A binder for this site on the attachment invasion locus protein of the Yersinia pseudotuberculosis complex faced a mixed surface: a largely aliphatic helical stretch, and strands and loops carrying aromatic rings, glycines and charged groups. Each part had to be met by a suitable side chain or left to water. All structures and binding outcomes described here were computed, and none was measured.

Target sequence: MKWITTLAPLSLALSLGISVANAASDASNTVSFGYAQSTLKIDGEKIGKDNKGFNLKYRHELDSVLGIVASFTHTKQNYGMPGDSDGKRKVEYYSLMVGPSWRFNEFVSAYALIGATQGKSTHTKPRMVSNTVSKTSMGYGAGLQFNPVKHVAIDTAYEYAKIEDVKIGTWIVGVGYRF

Starting minibinder, 94 residues: NLFYLFAKNIKYSEDSEDKEDAIKYNKSFTKYVLENYGFTDESIAVLFLNQAFIAILEYEYEDEYEDEDEDEDEDEFEEMFDEDDEFFFFLLSQ

The two are predicted to dock like this:
Amino acid sequence: MKWITTLAPLSLALSLGISVANAASDASNTVSFGYAQSTLKIDGEKIGKDNKGFNLKYRHELDSVLGIVASFTHTKQNYGMPGDSDGKRKVEYYSLMVGPSWRFNEFVSAYALIGATQGKSTHTKPRMVSNTVSKTSMGYGAGLQFNPVKHVAIDTAYEYAKIEDVKIGTWIVGVGYRF
Amino acid sequence: NLFYLFAKNIKYSEDSEDKEDAIKYNKSFTKYVLENYGFTDESIAVLFLNQAFIAILEYEYEDEYEDEDEDEDEDEFEEMFDEDDEFFFFLLSQ
């Protein structure tokens, strides 16, 4: 279940990227992969350790200025010690966002994103079944893509969501291939 | 078409019950593409995606080693090992 659930959002994102690439014209598509790190706060106070994970993006440029971006992010953090009989806790963040992009020149583009976000907390005790709570909310983000050469992309972005009382900020840095 | 082959590769990995075998299979796919295709826009894009997918599988494999937890059907409960973790669980609880 966990394995399949984690891969399902990834498979969807990659399948979407592949489908759009098949419909694209020359040098109008970018796939990117990045490192993501989330900070969780309640009332301005950081809670726990930062979540770490990854981001995948697909961008399709419709013309010399406008394009679309789809973005998938997953970060997680574990609490408790390995082998500890007192229990473990895992906190996860997922996002799936889409939005427009704007190319300013051959080197620089920006984009804005909006979409669904999900926070999950799973608590496992040694003598009890695991308990999981998940909540879904809306989120938004913005980022820049740099193309130092035609086929290379460098991606940097920030996304924000508030899920219940928890504010989640995630920064992303990645590299991509434009074709 | 290499994108189609890569899509099938993802499906085999999703159906796999052993993450380590999935990783090995995907590393073999990397070698297959390098040995049988030249460097084109398509092959480079597929290799990039395949490397990203391997990194994701390794990320999930690491998670598997750290816990036995499953599934998502109950409320969370606070059970912390140390003082700081107890405070964080309290803050994260609903």

Each variant was made by mutating the best binder so far, called the reference, and was compared with it.

Mutating glutamate 74 to valine, in helix 4, left predicted binding about the same. The glutamate had no stable partner, and the valine only grazed target Pro82 in a shifted pose, apparently burying too little surface to matter. The starting design remained the reference.

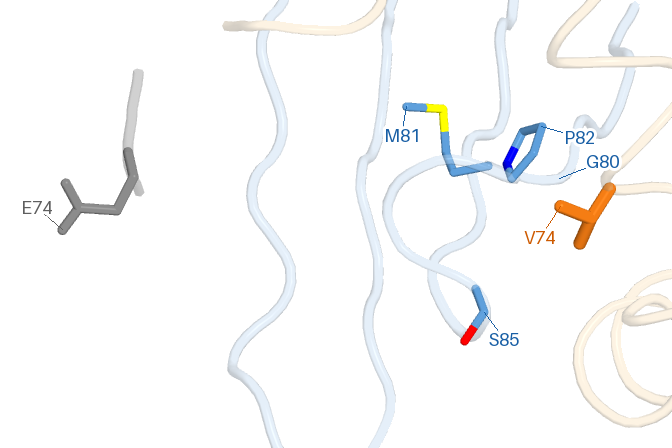
Glutamate 74 (gray) to valine (orange) near target Met81 and Pro82 (blue), with the old binder laid onto the new pose. Only one of the repeated predictions is pictured each time, with dashes for its possible hydrogen bonds; the discussion ignores those that don't recur across predictions.

Changing aspartate 84 to phenylalanine, also in helix 4, was predicted to strengthen binding greatly. The aspartate had made no lasting contact, whereas the new ring lay against target Phe33. The pose shifted, and binder Phe77 gained contacts with target Tyr35, Lys52 and Gly53. Replacing a carboxylate, which is costly to bury, with an aromatic ring probably helped this helix settle onto the strands. This variant became the reference.

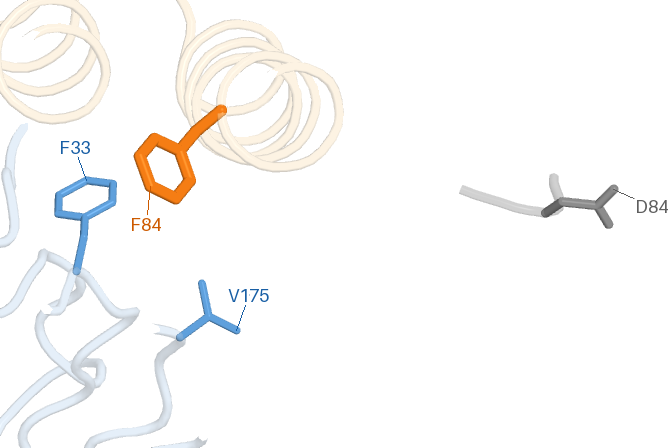
Aspartate 84 to phenylalanine near target Phe33 and Val175, with the old binder laid onto the new pose.

With isoleucine 10 to valine in helix 1 and lysine 19 to isoleucine in helix 2, computed binding went up. Binder Val10 kept the contact with target Ser11 and added Leu7 and Ala8, while Ile19 reached target Met1 where the lysine had been unengaged. The backbone of binder Phe3 also gained a hydrogen bond to target Ser15. Both mutations were carried forward, although neither could be credited alone.

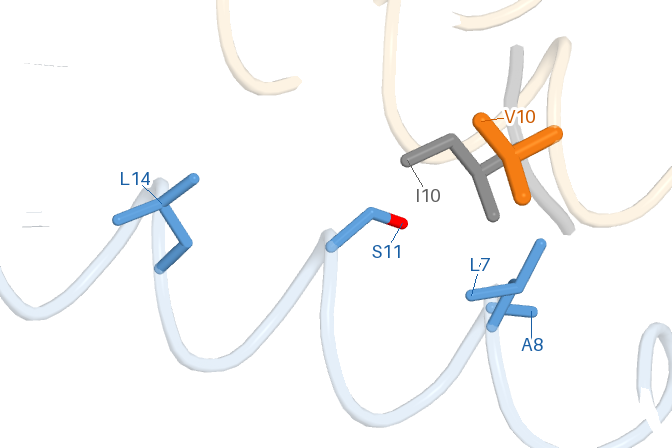
Isoleucine 10 to valine, with target Leu7, Ala8, Ser11 and Leu14.

The variant with phenylalanine 77 to leucine, in helix 4, came out ahead in the prediction and became the reference. Leucine still met target Tyr35 and Lys52 but no longer Gly53, and helix 3 lost contacts with target Trp3, Leu56 and Tyr177. These losses did not explain the improvement.

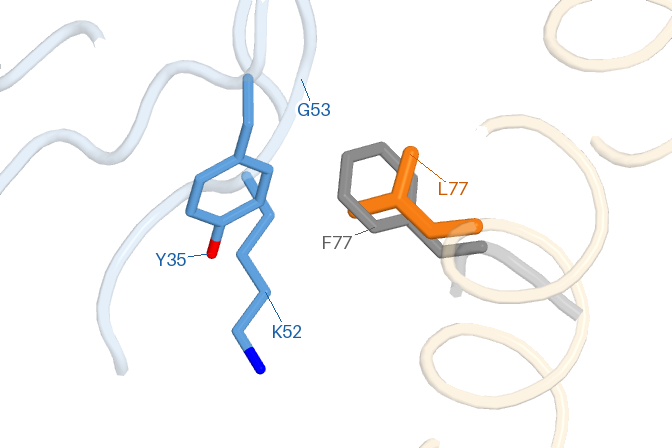
Phenylalanine 77 to leucine, with target Tyr35, Lys52 and Gly53.

Mutating aspartate 18 to methionine, in a binder loop, was expected to reduce affinity sharply and was not retained. Neither side chain engaged the target consistently. Elsewhere, binder Asp41 lost target Phe179, while binder Ala45 and Leu77 gained packing. The contacts offered no clear cause for so large a decline.

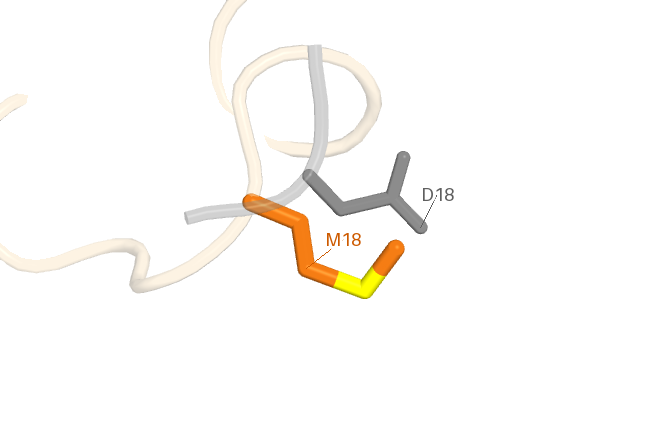
Aspartate 18 to methionine, with no target residue close enough to be drawn.

When glutamate 17 to glycine in that loop was combined with phenylalanine 84 to arginine, the modelled interaction got much weaker. Gly17 only brushed target Met1 and Trp3, where the glutamate had no regular contact. Position 84 exchanged packing against target Phe33 for a hydrogen bond to the backbone of target Lys46. The pose shifted, and helix 4 lost further contacts with target Phe33, Tyr35 and Lys52. Loss of the ring was the likelier cause, though the glycine may have contributed. The reference was kept.

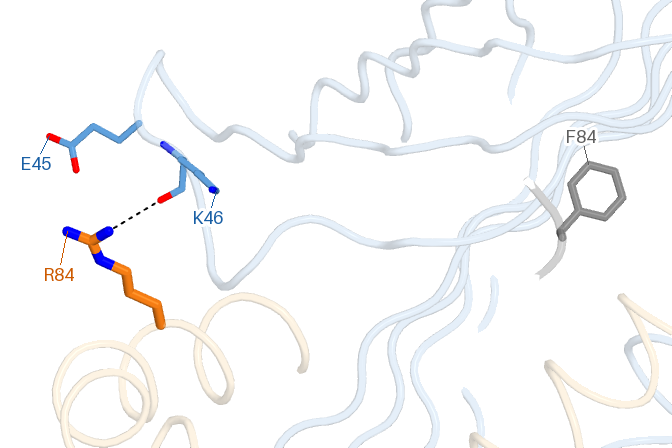
Phenylalanine 84 to arginine near target Glu45 and Lys46, with the old binder laid onto the new pose.

Leucine 77 to methionine with phenylalanine 81 to lysine, both in helix 4, came out far behind in the prediction and was set aside. Met77 kept target Tyr35 and traded Lys52 for Gly53. Binder Phe81 had covered target Phe33, Gly34, Tyr35 and Phe54, but lysine reached only Tyr35. A flexible, charged chain probably suited this aromatic patch poorly, although its effect was not isolated.

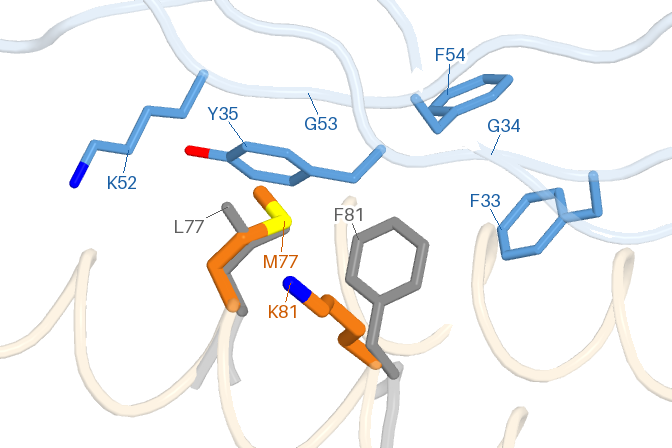
Leucine 77 to methionine and phenylalanine 81 to lysine, with target Phe33, Tyr35, Lys52 and Phe54.

Pairing glutamate 17 to methionine with isoleucine 56 to phenylalanine, in helix 3, was predicted to weaken binding greatly. The previously unengaged position 17 just skimmed target Trp3. Position 56 kept target Phe54 but gave up Trp3 and Phe33 for Leu7, suggesting that the larger ring did not fit where isoleucine had sat. The pairing left the cause uncertain, and neither mutation was kept.

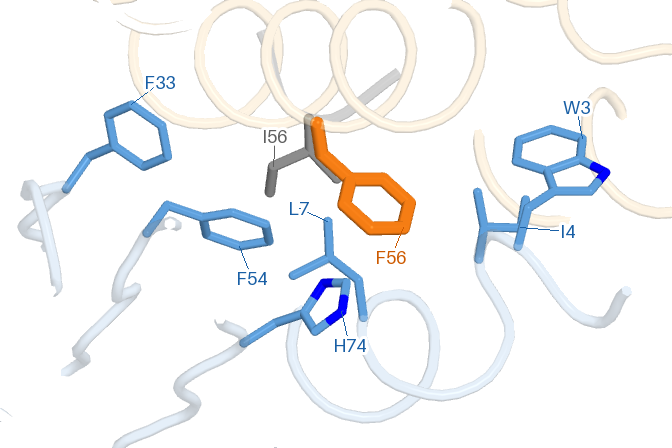
Isoleucine 56 to phenylalanine, with target Trp3, Leu7, Phe33 and Phe54.

On changing phenylalanine 88 to isoleucine, in helix 4, computed binding went down steeply. The ring had rested on target Val175 and Gly176, whereas isoleucine held no persistent contact. Glycine leaves a strand's backbone exposed, and the shorter, branched side chain probably could not reach this flat spot despite being hydrophobic. Phe88 stayed.

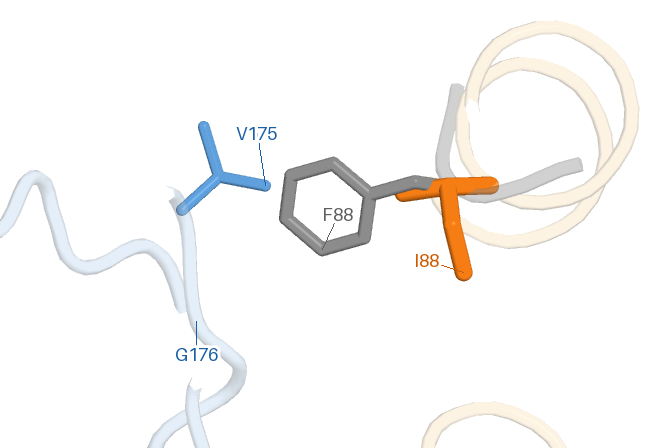
Phenylalanine 88 to isoleucine, with target Val175 and Gly176.

Phenylalanine 3 to methionine in helix 1, together with phenylalanine 53 to asparagine in helix 3, made the modelled interaction far weaker. Binder Phe3 had touched target Ser15, Ile18 and Phe179, with a backbone hydrogen bond to Ser15; methionine retained only Ile18. Position 53 went from grazing target Leu7 to lying against Leu10. Either the lost bridge between target helix and strand or a polar amide among leucines could have been responsible. The reference stood.

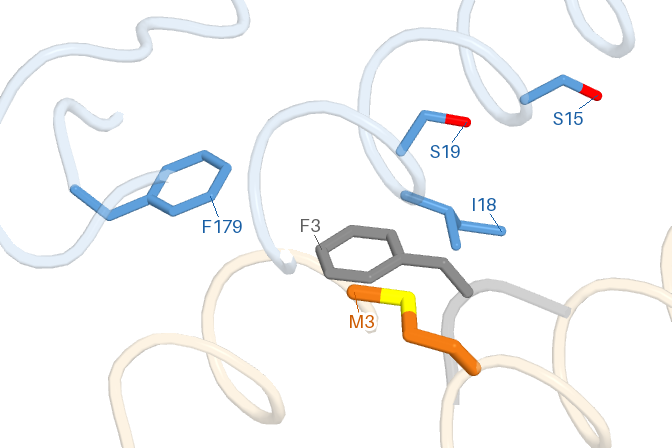
Phenylalanine 3 to methionine, with target Ser15, Ile18 and Phe179.

In helix 3, phenylalanine 53 to tryptophan plus tyrosine 59 to glutamate was expected to reduce affinity severely, and the binder could not be placed reliably. Binder Phe53 had only lightly touched target Leu7, but Tyr59 had packed against target Gly53, Phe54 and Lys76 and formed hydrogen bonds with Lys52 and Lys76. Losing that network plausibly mattered, as might the bulk of tryptophan. The pair was dropped.

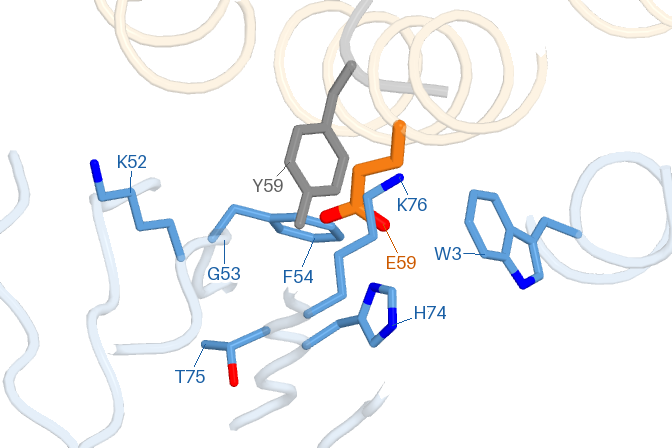
Tyrosine 59 to glutamate, with target Lys52, Gly53, Phe54 and Lys76.

Alanine 52 to arginine, in the same helix, also fell far behind in the prediction and was discarded. The alanine methyl had sat against target Phe33, and the arginine variant yielded no dependable pose. There was probably little room for a long, charged side chain beside that ring.

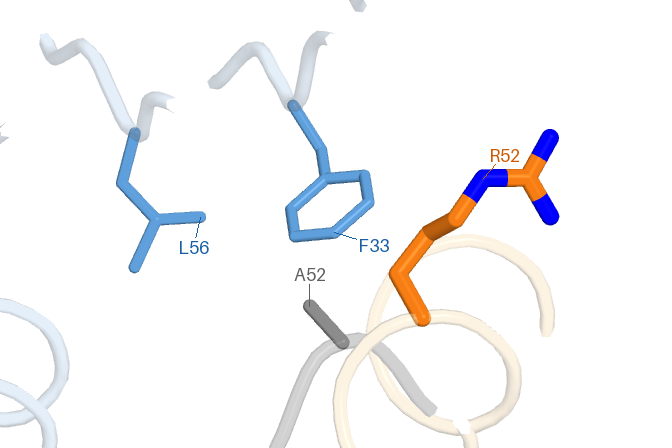
Alanine 52 to arginine, with target Phe33 and Leu56.

Mutating alanine 45 to isoleucine, earlier in helix 3, was predicted to weaken binding substantially. Isoleucine kept the alanine's contact with target Phe179 and added Tyr177. However, binder Phe3 and Asp41 both lost target Phe179, and Asp41 lost its hydrogen bond to target Tyr177. The added bulk appeared to displace its neighbours, and Ala45 was retained.

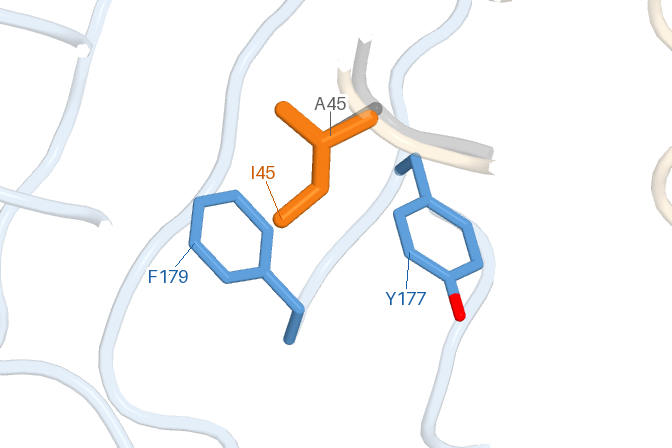
Alanine 45 to isoleucine, with target Tyr177 and Phe179.

With phenylalanine 81 to aspartate, computed binding went far down, leaving the reference unchanged. The ring's contacts with target Phe33, Gly34, Tyr35 and Phe54 gave way to a marginal approach to target Arg89. In the shifted pose, binder Glu74 lost its salt bridge to target Lys52, and binder Leu77 and Phe84 parted from target Tyr35 and Phe33, respectively. This single mutation suggested that Phe81 anchored helix 4, consistent with the lysine variant.

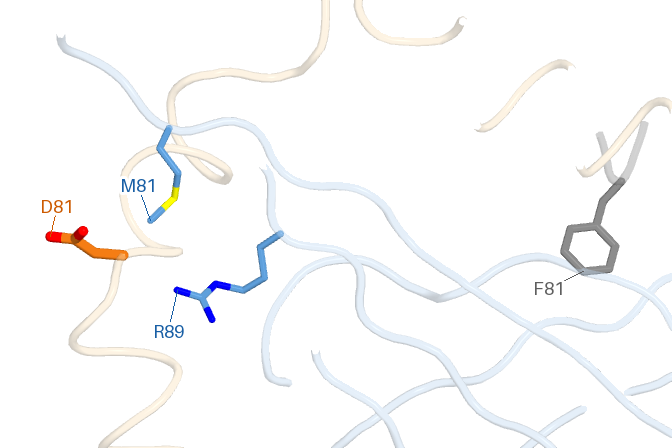
Phenylalanine 81 to aspartate near target Met81 and Arg89, with the old binder laid onto the new pose.

Combining glutamate 14 to glutamine, in helix 1, with phenylalanine 88 to serine made the modelled interaction much weaker. Position 14 exchanged packing against target Thr5 for a hydrogen bond to Ser11. Position 88 lost target Val175 and Gly176, and binder Leu92 lost target Val152. Given the earlier isoleucine result at position 88, the missing ring was the probable cause. Neither mutation was adopted.

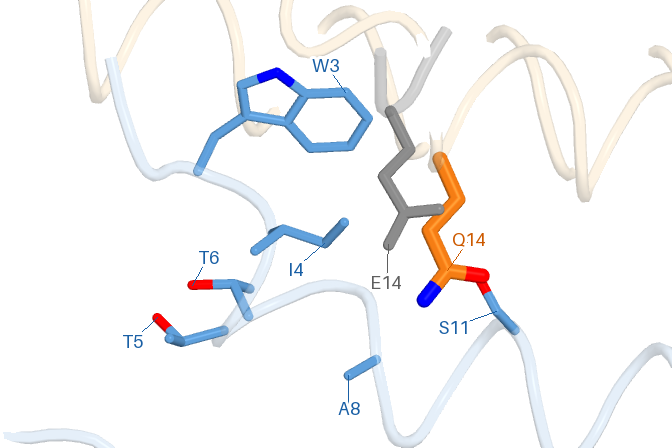
Glutamate 14 to glutamine, with target Thr5, Ala8 and Ser11.

Tyrosine 4 to threonine in helix 1, with leucine 92 to valine in helix 4, was expected to enhance affinity, and both were kept. The tyrosine had lain against target Leu12, whereas threonine scarcely reached target Asn22; valine preserved the contact with target Val152. Binder Glu14 gained a hydrogen bond to target Ser11, and binder Ile56 and Glu60 met target Leu10 and Thr6, respectively. Smaller side chains may have let the target helix seat better, but their contributions were not separated.

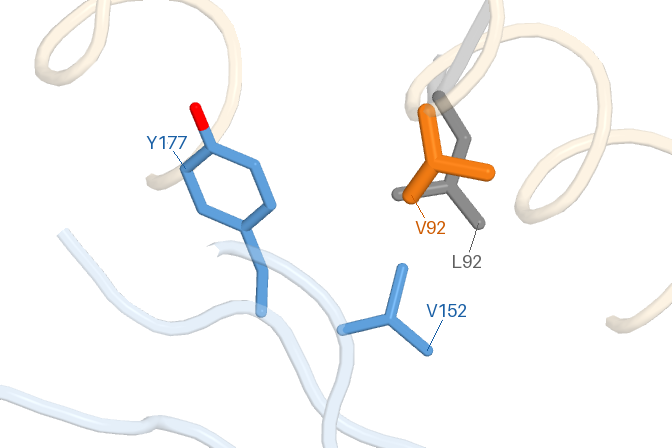
Leucine 92 to valine, with target Val152 and Tyr177.

This variant was the best overall, with a confidently modelled interface and far stronger predicted binding than the start. It differed from the start in carrying Thr4, Val10, Ile19, Leu77, Phe84 and Val92.

Final sequence: NLFTLFAKNVKYSEDSEDIEDAIKYNKSFTKYVLENYGFTDESIAVLFLNQAFIAILEYEYEDEYEDEDEDEDEDELEEMFDEFDEFFFFLVSQ

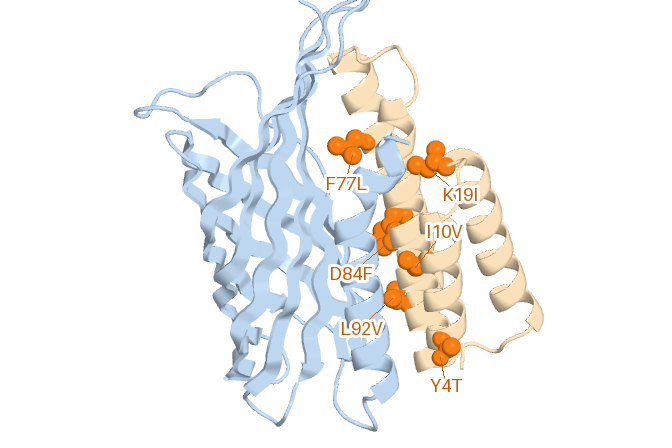
The whole final complex, with the target pale blue, the binder pale orange and side chains that differ from the start as orange spheres.

Overall, the predictions favored aromatic rings laid along the target's strands: binder Phe81 across target Phe33, Gly34, Tyr35 and Phe54, binder Phe84 on target Phe33, and binder Phe88 over target Val175 and Gly176. At binder position 77, however, leucine was preferred to phenylalanine. Helix 3 fared best with small alanines at 45 and 52, flanking the broadly engaged but unmutated Phe48. Paired mutations gave less direct support for keeping binder Phe3, Ile56 and Tyr59, and for aliphatic residues at 10 and 19 against the target helix. Polar contacts completed the model, with binder Asp41 hydrogen bonding to target Tyr177, and binder Asp63, Glu70 and Glu74 pairing with target lysines. The predictions argued against charge at binder positions 52, 81 and 84, extra bulk at 45, and shorter replacements for the ring at 88.